# Designing an antibody Fv against ribosomal protein mL49

The target is large ribosomal subunit protein mL49 from Tuber, or possibly one domain of it.

Target sequence (residues written without a prefix): MLPTTNCYIVQRKIEPLPYFVHRTENNNFPVYQEYKAGGNKLQTRIRRVEGNLQFLRDQIESALRMEKGQVKISSLAGHVIVKGRRRDEIVRFLSDLGF

Starting Fv (heavy chain H: and light chain L:, each numbered sequentially): VH: QVQLQQSGAELVKPGASVKLSCKASGYTSPSNTIYWVKQRPGQGLEWIGEIDMDKGNTNFNEKFKSKATLTVDKSSSTAYMQLSSLTSEDSAVYYCTRYKILSYWGQGTLVTVSA VL: DIQMTQSPASLSVSVGETVTITCRASENIYDLVAWYQQKQGKSPQLLVYAASNLGDGVPSRFSGSGSGTQYSLKINSLQSEDFGSYYCQHYSLFQTTFGGGTKLEIK

This is the structural model for those sequences.
């Protein structure tokens, strides 16, 4: 086993998907838990998404069994916004897809 | 490398309980969940449920919710599944796996329920 | 709950032939599909994930395809070591569902 190679290179085998989620410079998923001003709105933001954001939105709604409208797209920023405290679930979802 | 070592075969009587173990070792990943799968002789795969090794949160196939109890010993990196009120329908090989994409499988534990 | 209907249940073929196994989901599952091979007496082994990505070390004669509700596993130029059982799997965060399996036998 080549330890330096294993630590350095993470293969992302998601080219069949019509989107890509880029990890941060520290090799972390760009998934952030947020509060909206003025109350009890918890949301989770996926940043650094390239490609078909609608497909990712629909995929997350399916995988997390969310109702339509609970996952939104910020077209200006290229983000996908998921209702609720979902960071751990989304990180697991992206990891399971090989991102 | 990730390894999942399961406990040995069990021969048990109807109505009893059995506790199976799955010890995880090796590579640490973002996902820390152990999944359990049942396979009866000559039949397909059935998902039983899952447990988060850090938080102890569980999620079950409704079919198995009253049959299986999942626990974890975080200090030993060992997940446990207890099967209660055993019947002949519980005779199967039970696998533990890691990740939803089931890339790492334990070797399986054969449970035989016989009078 | 999402149902996975796998076909055929069994298939008798010769070495060198090309085989296609299909799974139909009861609703769009957005490529959340994996395929597994299980040889008798062994644990299942991952072949394909995310509908079309080949698992590590899996021979290139295996391929996955499909979208929406219909997904397929194809084995080109079947080898003697490819006989066994094959399963599709839909996975989500809250549950996973296996297809009923396909037993691939030598003719």
């Amino acid at each position: 086993m080549l330890p330096t190679t294993n630590c350095y290179i993470v293969q992302r085998k998601i080219e069949p998907l019509p989107y890509f989620v880029h990890r941060t410079e520290n090799n972390n998923f760009p998934v952030y838990q947020e509060y909206k001003a003025g109350g009890n709105k918890l949301q989770t933001r996926i940043r650094r998404v390239e490609g078909n954001l609608q497909f990712l939105r629909d995929q997350i709604e399916s995988a997390l069994r969310m109702e339509k409208g609970q996952v939104k797209i910020s077209s200006l920023a290229g983000h996908v916004i998921v209702k609720g405290r979902r960071r751990d679930e989304i990180v697991r979802f992206l990891s399971d897809l090989g991102f | 490398q990730v390894q999942l070592q399961q406990s040995g075969a069990e021969l048990v009587k109807p109505g009893a309980s059995v506790k199976l173990s799955c010890k995880a070792s090796g590579y640490t990943s973002p996902s820390n969940t152990i999944y359990w799968v049942k396979q009866r002789p000559g039949q397909g795969l059935e998902w039983i449920g899952e447990i988060d090794m850090d938080k102890g949160n569980t999620n079950f196939n409704e079919k198995f919710k009253s049959k299986a109890t999942l626990t974890v010993d975080k200090s030993s990196s060992t997940a446990y599944m207890q099967l209660s009120s055993l019947t002949s329908e519980d005779s199967a090989v039970y696998y533990c796996t890691r990740y939803k994409i089931l890339s790492y499988w334990g070797q399986g534990t054969l449970v035989t329920v016989s009078a | 709950d999402i149902q996975m209907t796998q076909s055929p249940a069994s298939l008798s073929v010769s070495v060198g032939e090309t085989v296609t196994i299909t799974c139909r989901a009861s609703e769009n599952i957005y490529d959340l599909v994996a395929w597994y091979q299980q040889k008798q007496g062994k644990s299942p082994q991952l072949l394909v994930y995310a509908a079309s990505n080949l698992g590590d070390g899996v021979p290139s004669r295996f391929s996955g395809s499909g979208s929406g509700t219909q997904y397929s596993l194809k084995i080109n130029s079947l080898q003697s070591e490819d006989f066994g059982s094959y399963y599709c799997q839909h996975y989500s965060l809250f549950q996973t569902t296996f297809g009923g399996g396909t037993k691939l036998e030598i003719k």

All structures and binding outcomes here are computational estimates, and none has been measured.

## H:E50R/L:L93K

Q: In the starting design, our initial reference, H:E50 forms a salt bridge with target R92. L:L93, in CDR-L3, hydrogen-bonds backbone to backbone with A63 and rests against L64, E89 and R92. Is H:E50R/L:L93K predicted to be less sticky?

A: Yes, less sticky, and the reference stays. The mutant has no reliable pose. Both changes put positive charge near R92, which may repel it, but their effects cannot be separated.

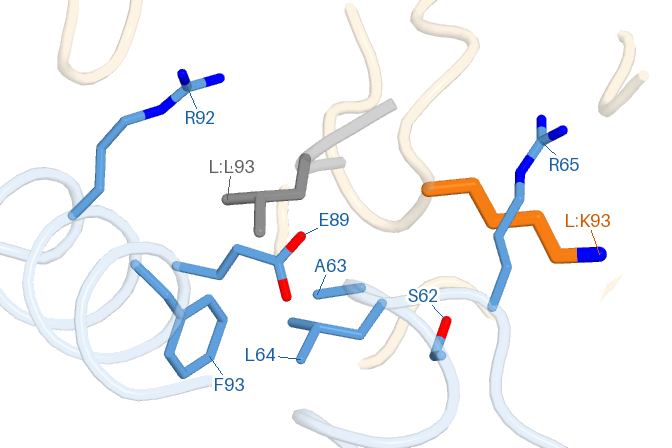
L:L93K overlaid on the earlier pose near target A63, L64, E89 and R92, with the old side chain gray, the new one orange and target residues blue. In every panel, a dashed line is a polar contact in that particular model; the text goes by what most predictions agree on, which may be fewer bonds.

## H:T33Y

Q: H:T33, in CDR-H1, only grazes R92. Any predicted binding penalty from H:T33Y?

A: None; it's a bonus, and this mutant becomes the reference. Tyrosine lies against R92 and hydrogen-bonds to it. The longer side chain plausibly fills a gap that threonine leaves.

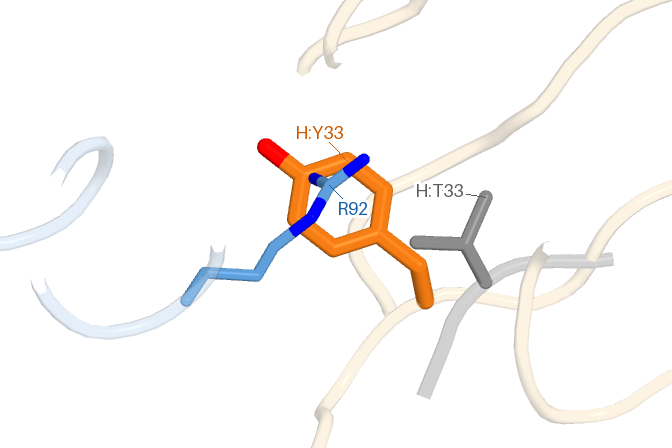
H:T33Y beside target R92.

## H:I101N

Q: H:I101, in CDR-H3, sits against D96. Assuming H:I101N were built, would it be expected to beat the reference?

A: Probably not; they'd be about even, so isoleucine stays. Asparagine merely brushes S95, D96 and G98. A hydrophobic side chain against a charged aspartate may offer little to lose.

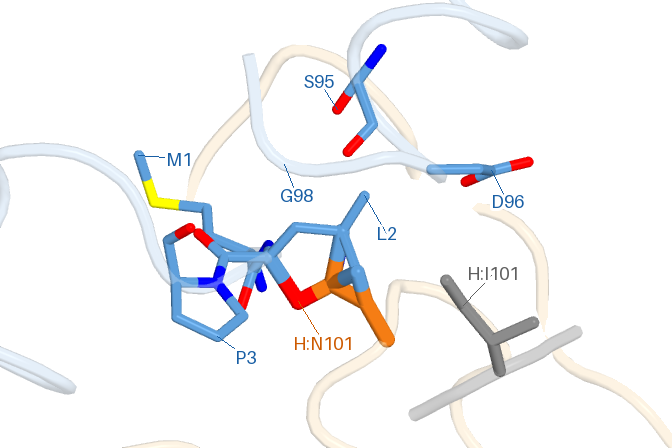
H:I101N near target S95, D96 and G98.

## L:Q95P

Q: L:Q95, in CDR-L3, makes only glancing contact with R65. Does L:Q95P make the modelled binder less sticky?

A: Yes, far less, and the change is dropped. No dependable pose emerges. So faint a contact cannot explain this, but proline restricts the backbone and may distort the loop carrying L:L93 and L:F94.

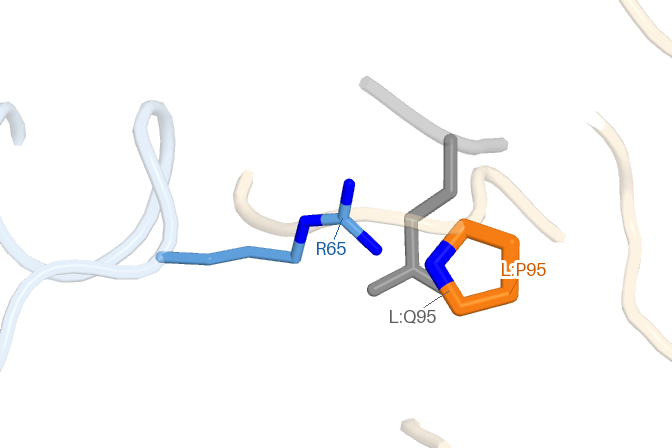
L:Q95P overlaid on the earlier pose beside target R65.

## H:Y33F

Q: H:Y33 both contacts and hydrogen-bonds to R92. Any computed penalty from H:Y33F, which removes its hydroxyl?

A: None, and no bonus either, so tyrosine stays. Phenylalanine still lies against R92, suggesting that the hydrogen bond is dispensable.

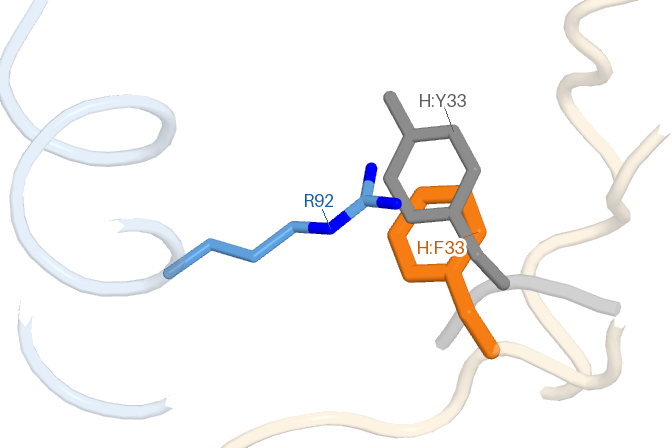
H:Y33F beside target R92.

## L:F94D

Q: L:F94, in CDR-L3, nestles against L64 and R65. If L:F94D were built, would it be expected to outbind the reference?

A: Probably not; it would fall far short, so phenylalanine stays. The model cannot place this mutant with confidence. Aspartate could in principle pair with R65, but it likely cannot replace a large ring covering leucine and the arginine's hydrocarbon stem.

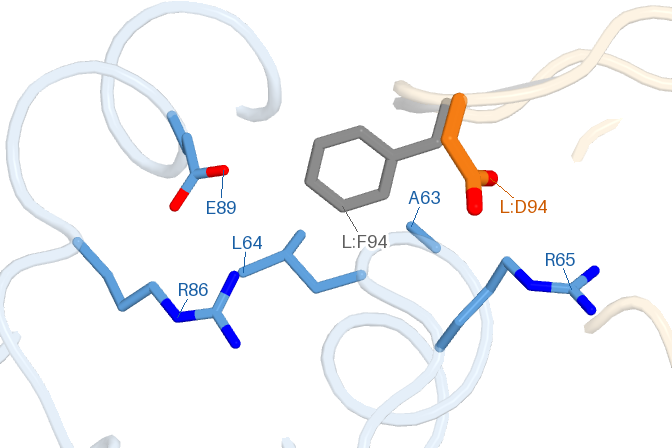
L:F94D near target L64, R65 and E89.

## L:D31L

Q: L:D31, in CDR-L1, rests on F55. With L:D31L, is the binder predicted to become less sticky?

A: No, it becomes stickier, and this mutant is the new reference. Leucine keeps the F55 contact and also reaches L17. This hydrophobic patch probably suits it better than a carboxylate, which is costly to shield from water.

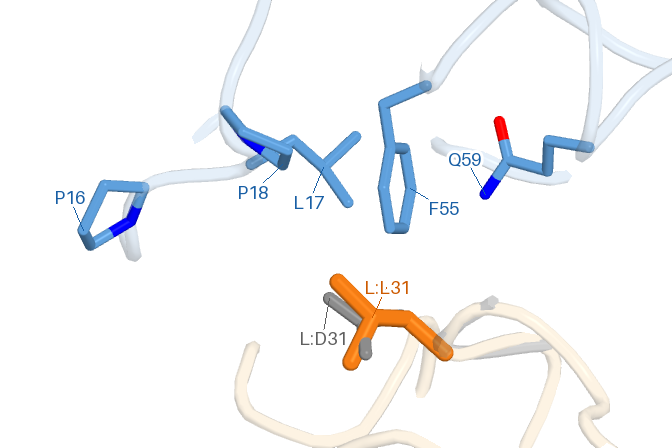
L:D31L near target L17 and F55.

## L:Y30V

Q: L:Y30, in CDR-L1, lies along a target helix at F55, D58, Q59 and S62, with a backbone hydrogen bond to Q59. Any predicted penalty from L:Y30V?

A: Yes, a large one, and the reference stands. Valine keeps D58, Q59 and the hydrogen bond but loses F55 and S62. The pose shifts, and L:L32 parts from L97. Valine seems too small to span this stretch of helix.

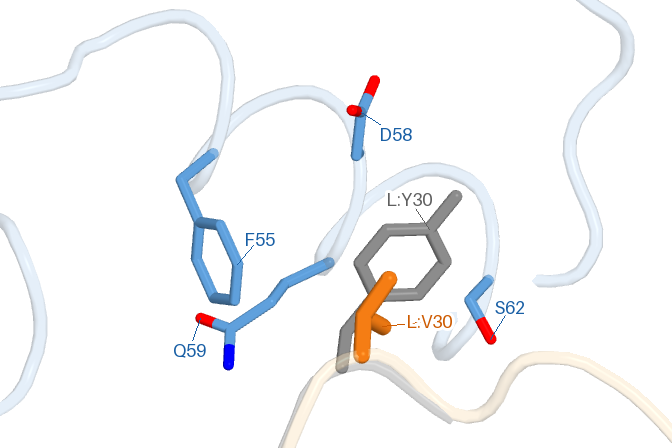
L:Y30V beside target F55, D58, Q59 and S62.

## H:I101R/L:Y30F

Q: In the current reference, H:I101 touches D96 and L97, while L:Y30 covers the helix from F55 to S62. Would H:I101R/L:Y30F be expected to bind better?

A: Most likely, yes, and both changes are carried forward. L:F30 retains tyrosine's contacts, including the backbone bond to Q59. H:R101 touches D96 but no longer L97. Positive charge may suit the acidic D96, though no salt bridge appears, and this mutant alone cannot show which change helps.

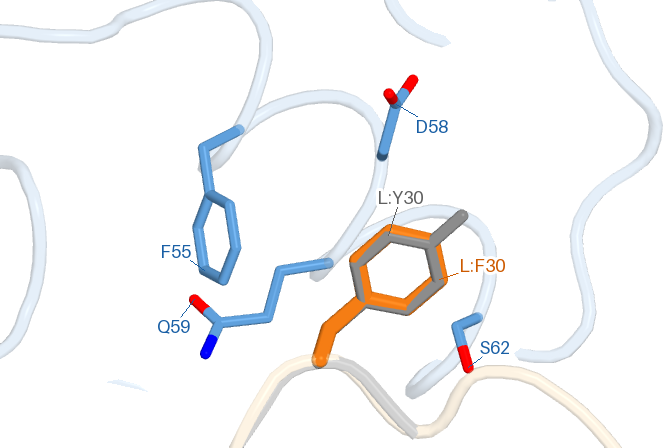
L:Y30F beside target F55, D58, Q59 and S62.

## L:N53R

Q: L:N53, in CDR-L2, skims P16 and L97. Does L:N53R make the modelled binder less sticky?

A: No, about equally sticky, so asparagine stays. Arginine settles against P16, and H:K100 gains contact with D96. Proline offers arginine no charge to pair with, which may be why the closer contact brings no benefit.

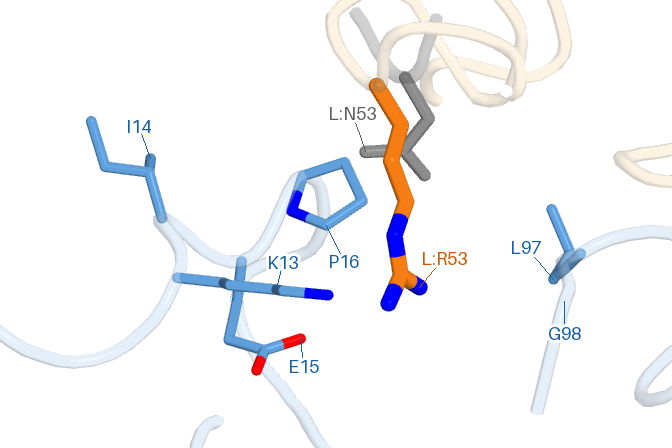
L:N53R near target E15, P16 and L97.

## L:L32F

Q: L:L32, in CDR-L1, fits among the helical residues Q59, A63, F93 and L97. Any computed penalty from L:L32F?

A: Yes, a large one, so leucine stays. Phenylalanine keeps Q59, F93 and L97 but loses A63. L:F94 picks up A63, while L:S92 leaves it, L:L93 leaves F93, and L:D1 loses its salt bridge with R65. The rigid ring is probably too bulky here and disturbs the neighbouring CDR-L3.

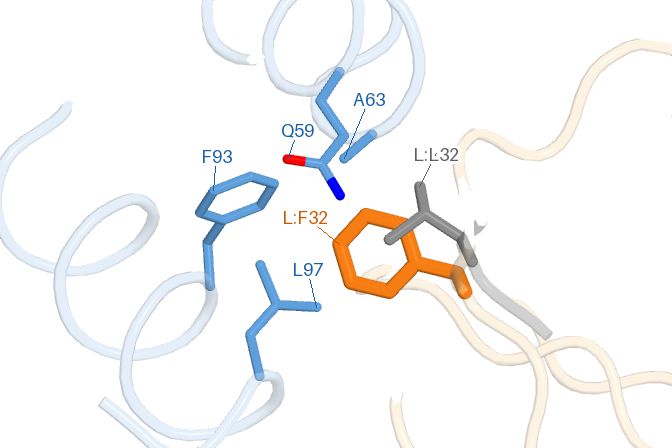
L:L32F among target Q59, A63, F93 and L97.

## H:Y33T

Q: H:Y33 now lies against R92 without a hydrogen bond. If H:Y33T restored the original threonine, would it be expected to beat the reference?

A: Probably not; they'd be about even, and tyrosine is kept. Threonine hardly reaches R92, and the salt bridge from L:D1 to R65 disappears. The contacts do not explain the tie. Tyrosine's earlier advantage apparently depends on the rest of the interface, which has since changed.

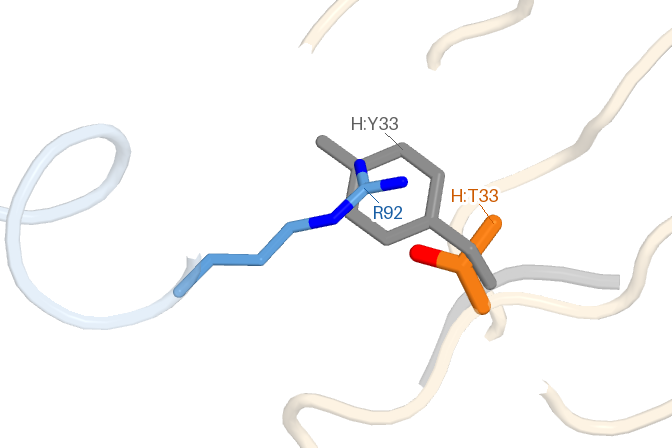
H:Y33T beside target R92.

## L:F30Y

Q: L:F30 covers F55, D58, Q59 and S62 and bonds to Q59 through its backbone. Is L:F30Y predicted to be less sticky?

A: No, about equally sticky, so phenylalanine stays. Tyrosine makes the same contacts, and H:Y99 gains one with D96. Either ring seems to serve, which points to H:I101R as the source of the earlier paired gain.

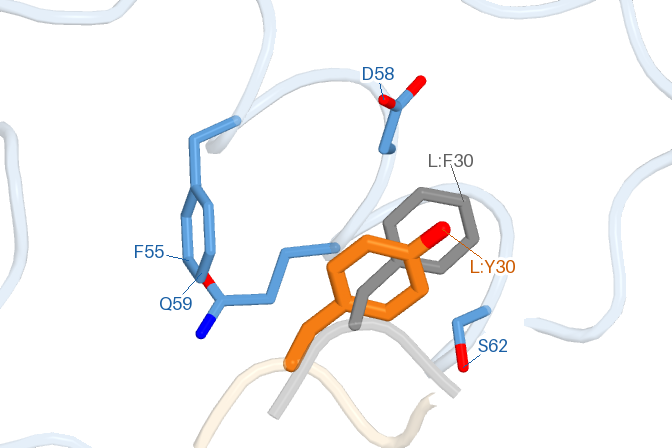
L:F30Y beside target F55, D58, Q59 and S62.

## H:K100T

Q: H:K100, in CDR-H3, has only faint contact with S95 and D96. Any predicted penalty from H:K100T?

A: None, and no bonus either, so lysine stays. Threonine just grazes D96. Elsewhere, H:R101 meets G98 and L:N53 meets I14, while L:D1 loses its bridge to R65. Lysine probably contributes little in this pose.

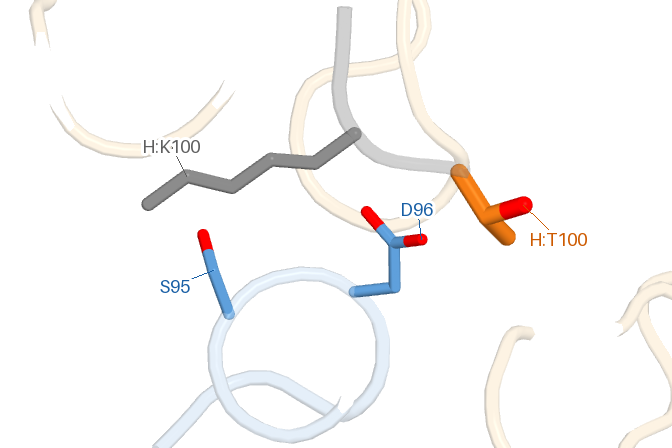
H:K100T near target S95 and D96.

## L:L93T

Q: L:L93 touches L64, E89, R92 and F93 and shares a backbone hydrogen bond with A63. Assuming L:L93T were built, would it be expected to beat the reference?

A: Most likely, yes, and it becomes the reference. The pose shifts, with threonine resting on A63 and R65. Salt bridges form from H:R101 to E15 and from L:E27 to R65, and H:K100 closes on D96. Lost are the bridges from H:K55 to D88 and from L:D1 to R65, along with L:F30's backbone bond to Q59. The smaller side chain may let the Fv settle differently, so the gain probably belongs to the whole rearrangement.

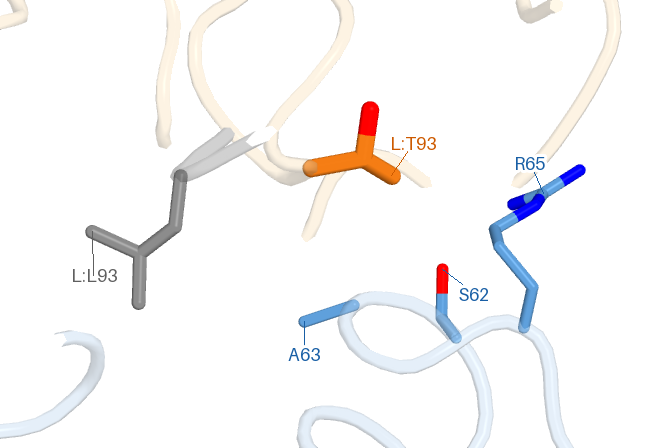
L:L93T near target S62, A63 and R65, with the old binder overlaid on the new pose.

## The resulting design

The best design overall carries H:T33Y/H:I101R/L:Y30F/L:D31L/L:L93T. It is predicted to bind far better than the starting Fv, and its interface is modelled with confidence.

Final sequence: VH: QVQLQQSGAELVKPGASVKLSCKASGYTSPSNYIYWVKQRPGQGLEWIGEIDMDKGNTNFNEKFKSKATLTVDKSSSTAYMQLSSLTSEDSAVYYCTRYKRLSYWGQGTLVTVSA VL: DIQMTQSPASLSVSVGETVTITCRASENIFLLVAWYQQKQGKSPQLLVYAASNLGDGVPSRFSGSGSGTQYSLKINSLQSEDFGSYYCQHYSTFQTTFGGGTKLEIK

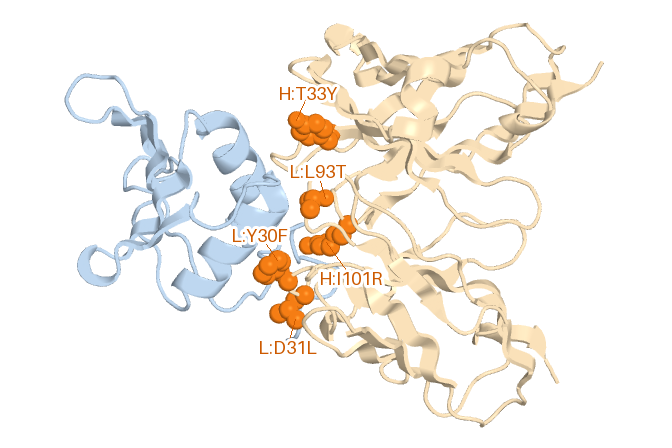
The whole final complex, with the target pale blue, the binder pale orange and side chains that differ from the start as orange spheres.

## What this target wants from a binder

The predictions favor a hydrophobic core built from the light chain. L:30 wants an aromatic ring, phenylalanine or tyrosine, along the helix from F55 to S62. L:31 prefers leucine to aspartate against L17 and F55. L:32 suits leucine over phenylalanine and ends up against L17 and L97. In CDR-L3, the models favor the small threonine at L:93 and phenylalanine at L:94, which lies on R92 and F93 in the final pose.

Complementary charges surround this core: H:E50 with R92, H:K100 with D96, H:R101 with E15, L:E27 with R65 and L:D56 with K13. Of these, only arginine at H:101 has support from a predicted gain, and that gain precedes its bridge to E15. L:Y91 also hydrogen-bonds to E15. A ring at H:33 against R92 helps early but later appears optional, and the changes tried at L:53 and H:100 make little difference in the earlier pose.

The predictions argue against shrinking L:30 to valine, enlarging L:32 to phenylalanine, and placing aspartate at L:94 or proline at L:95. They also disfavor adding positive charge at H:50 and L:93 together, close to the target's R92.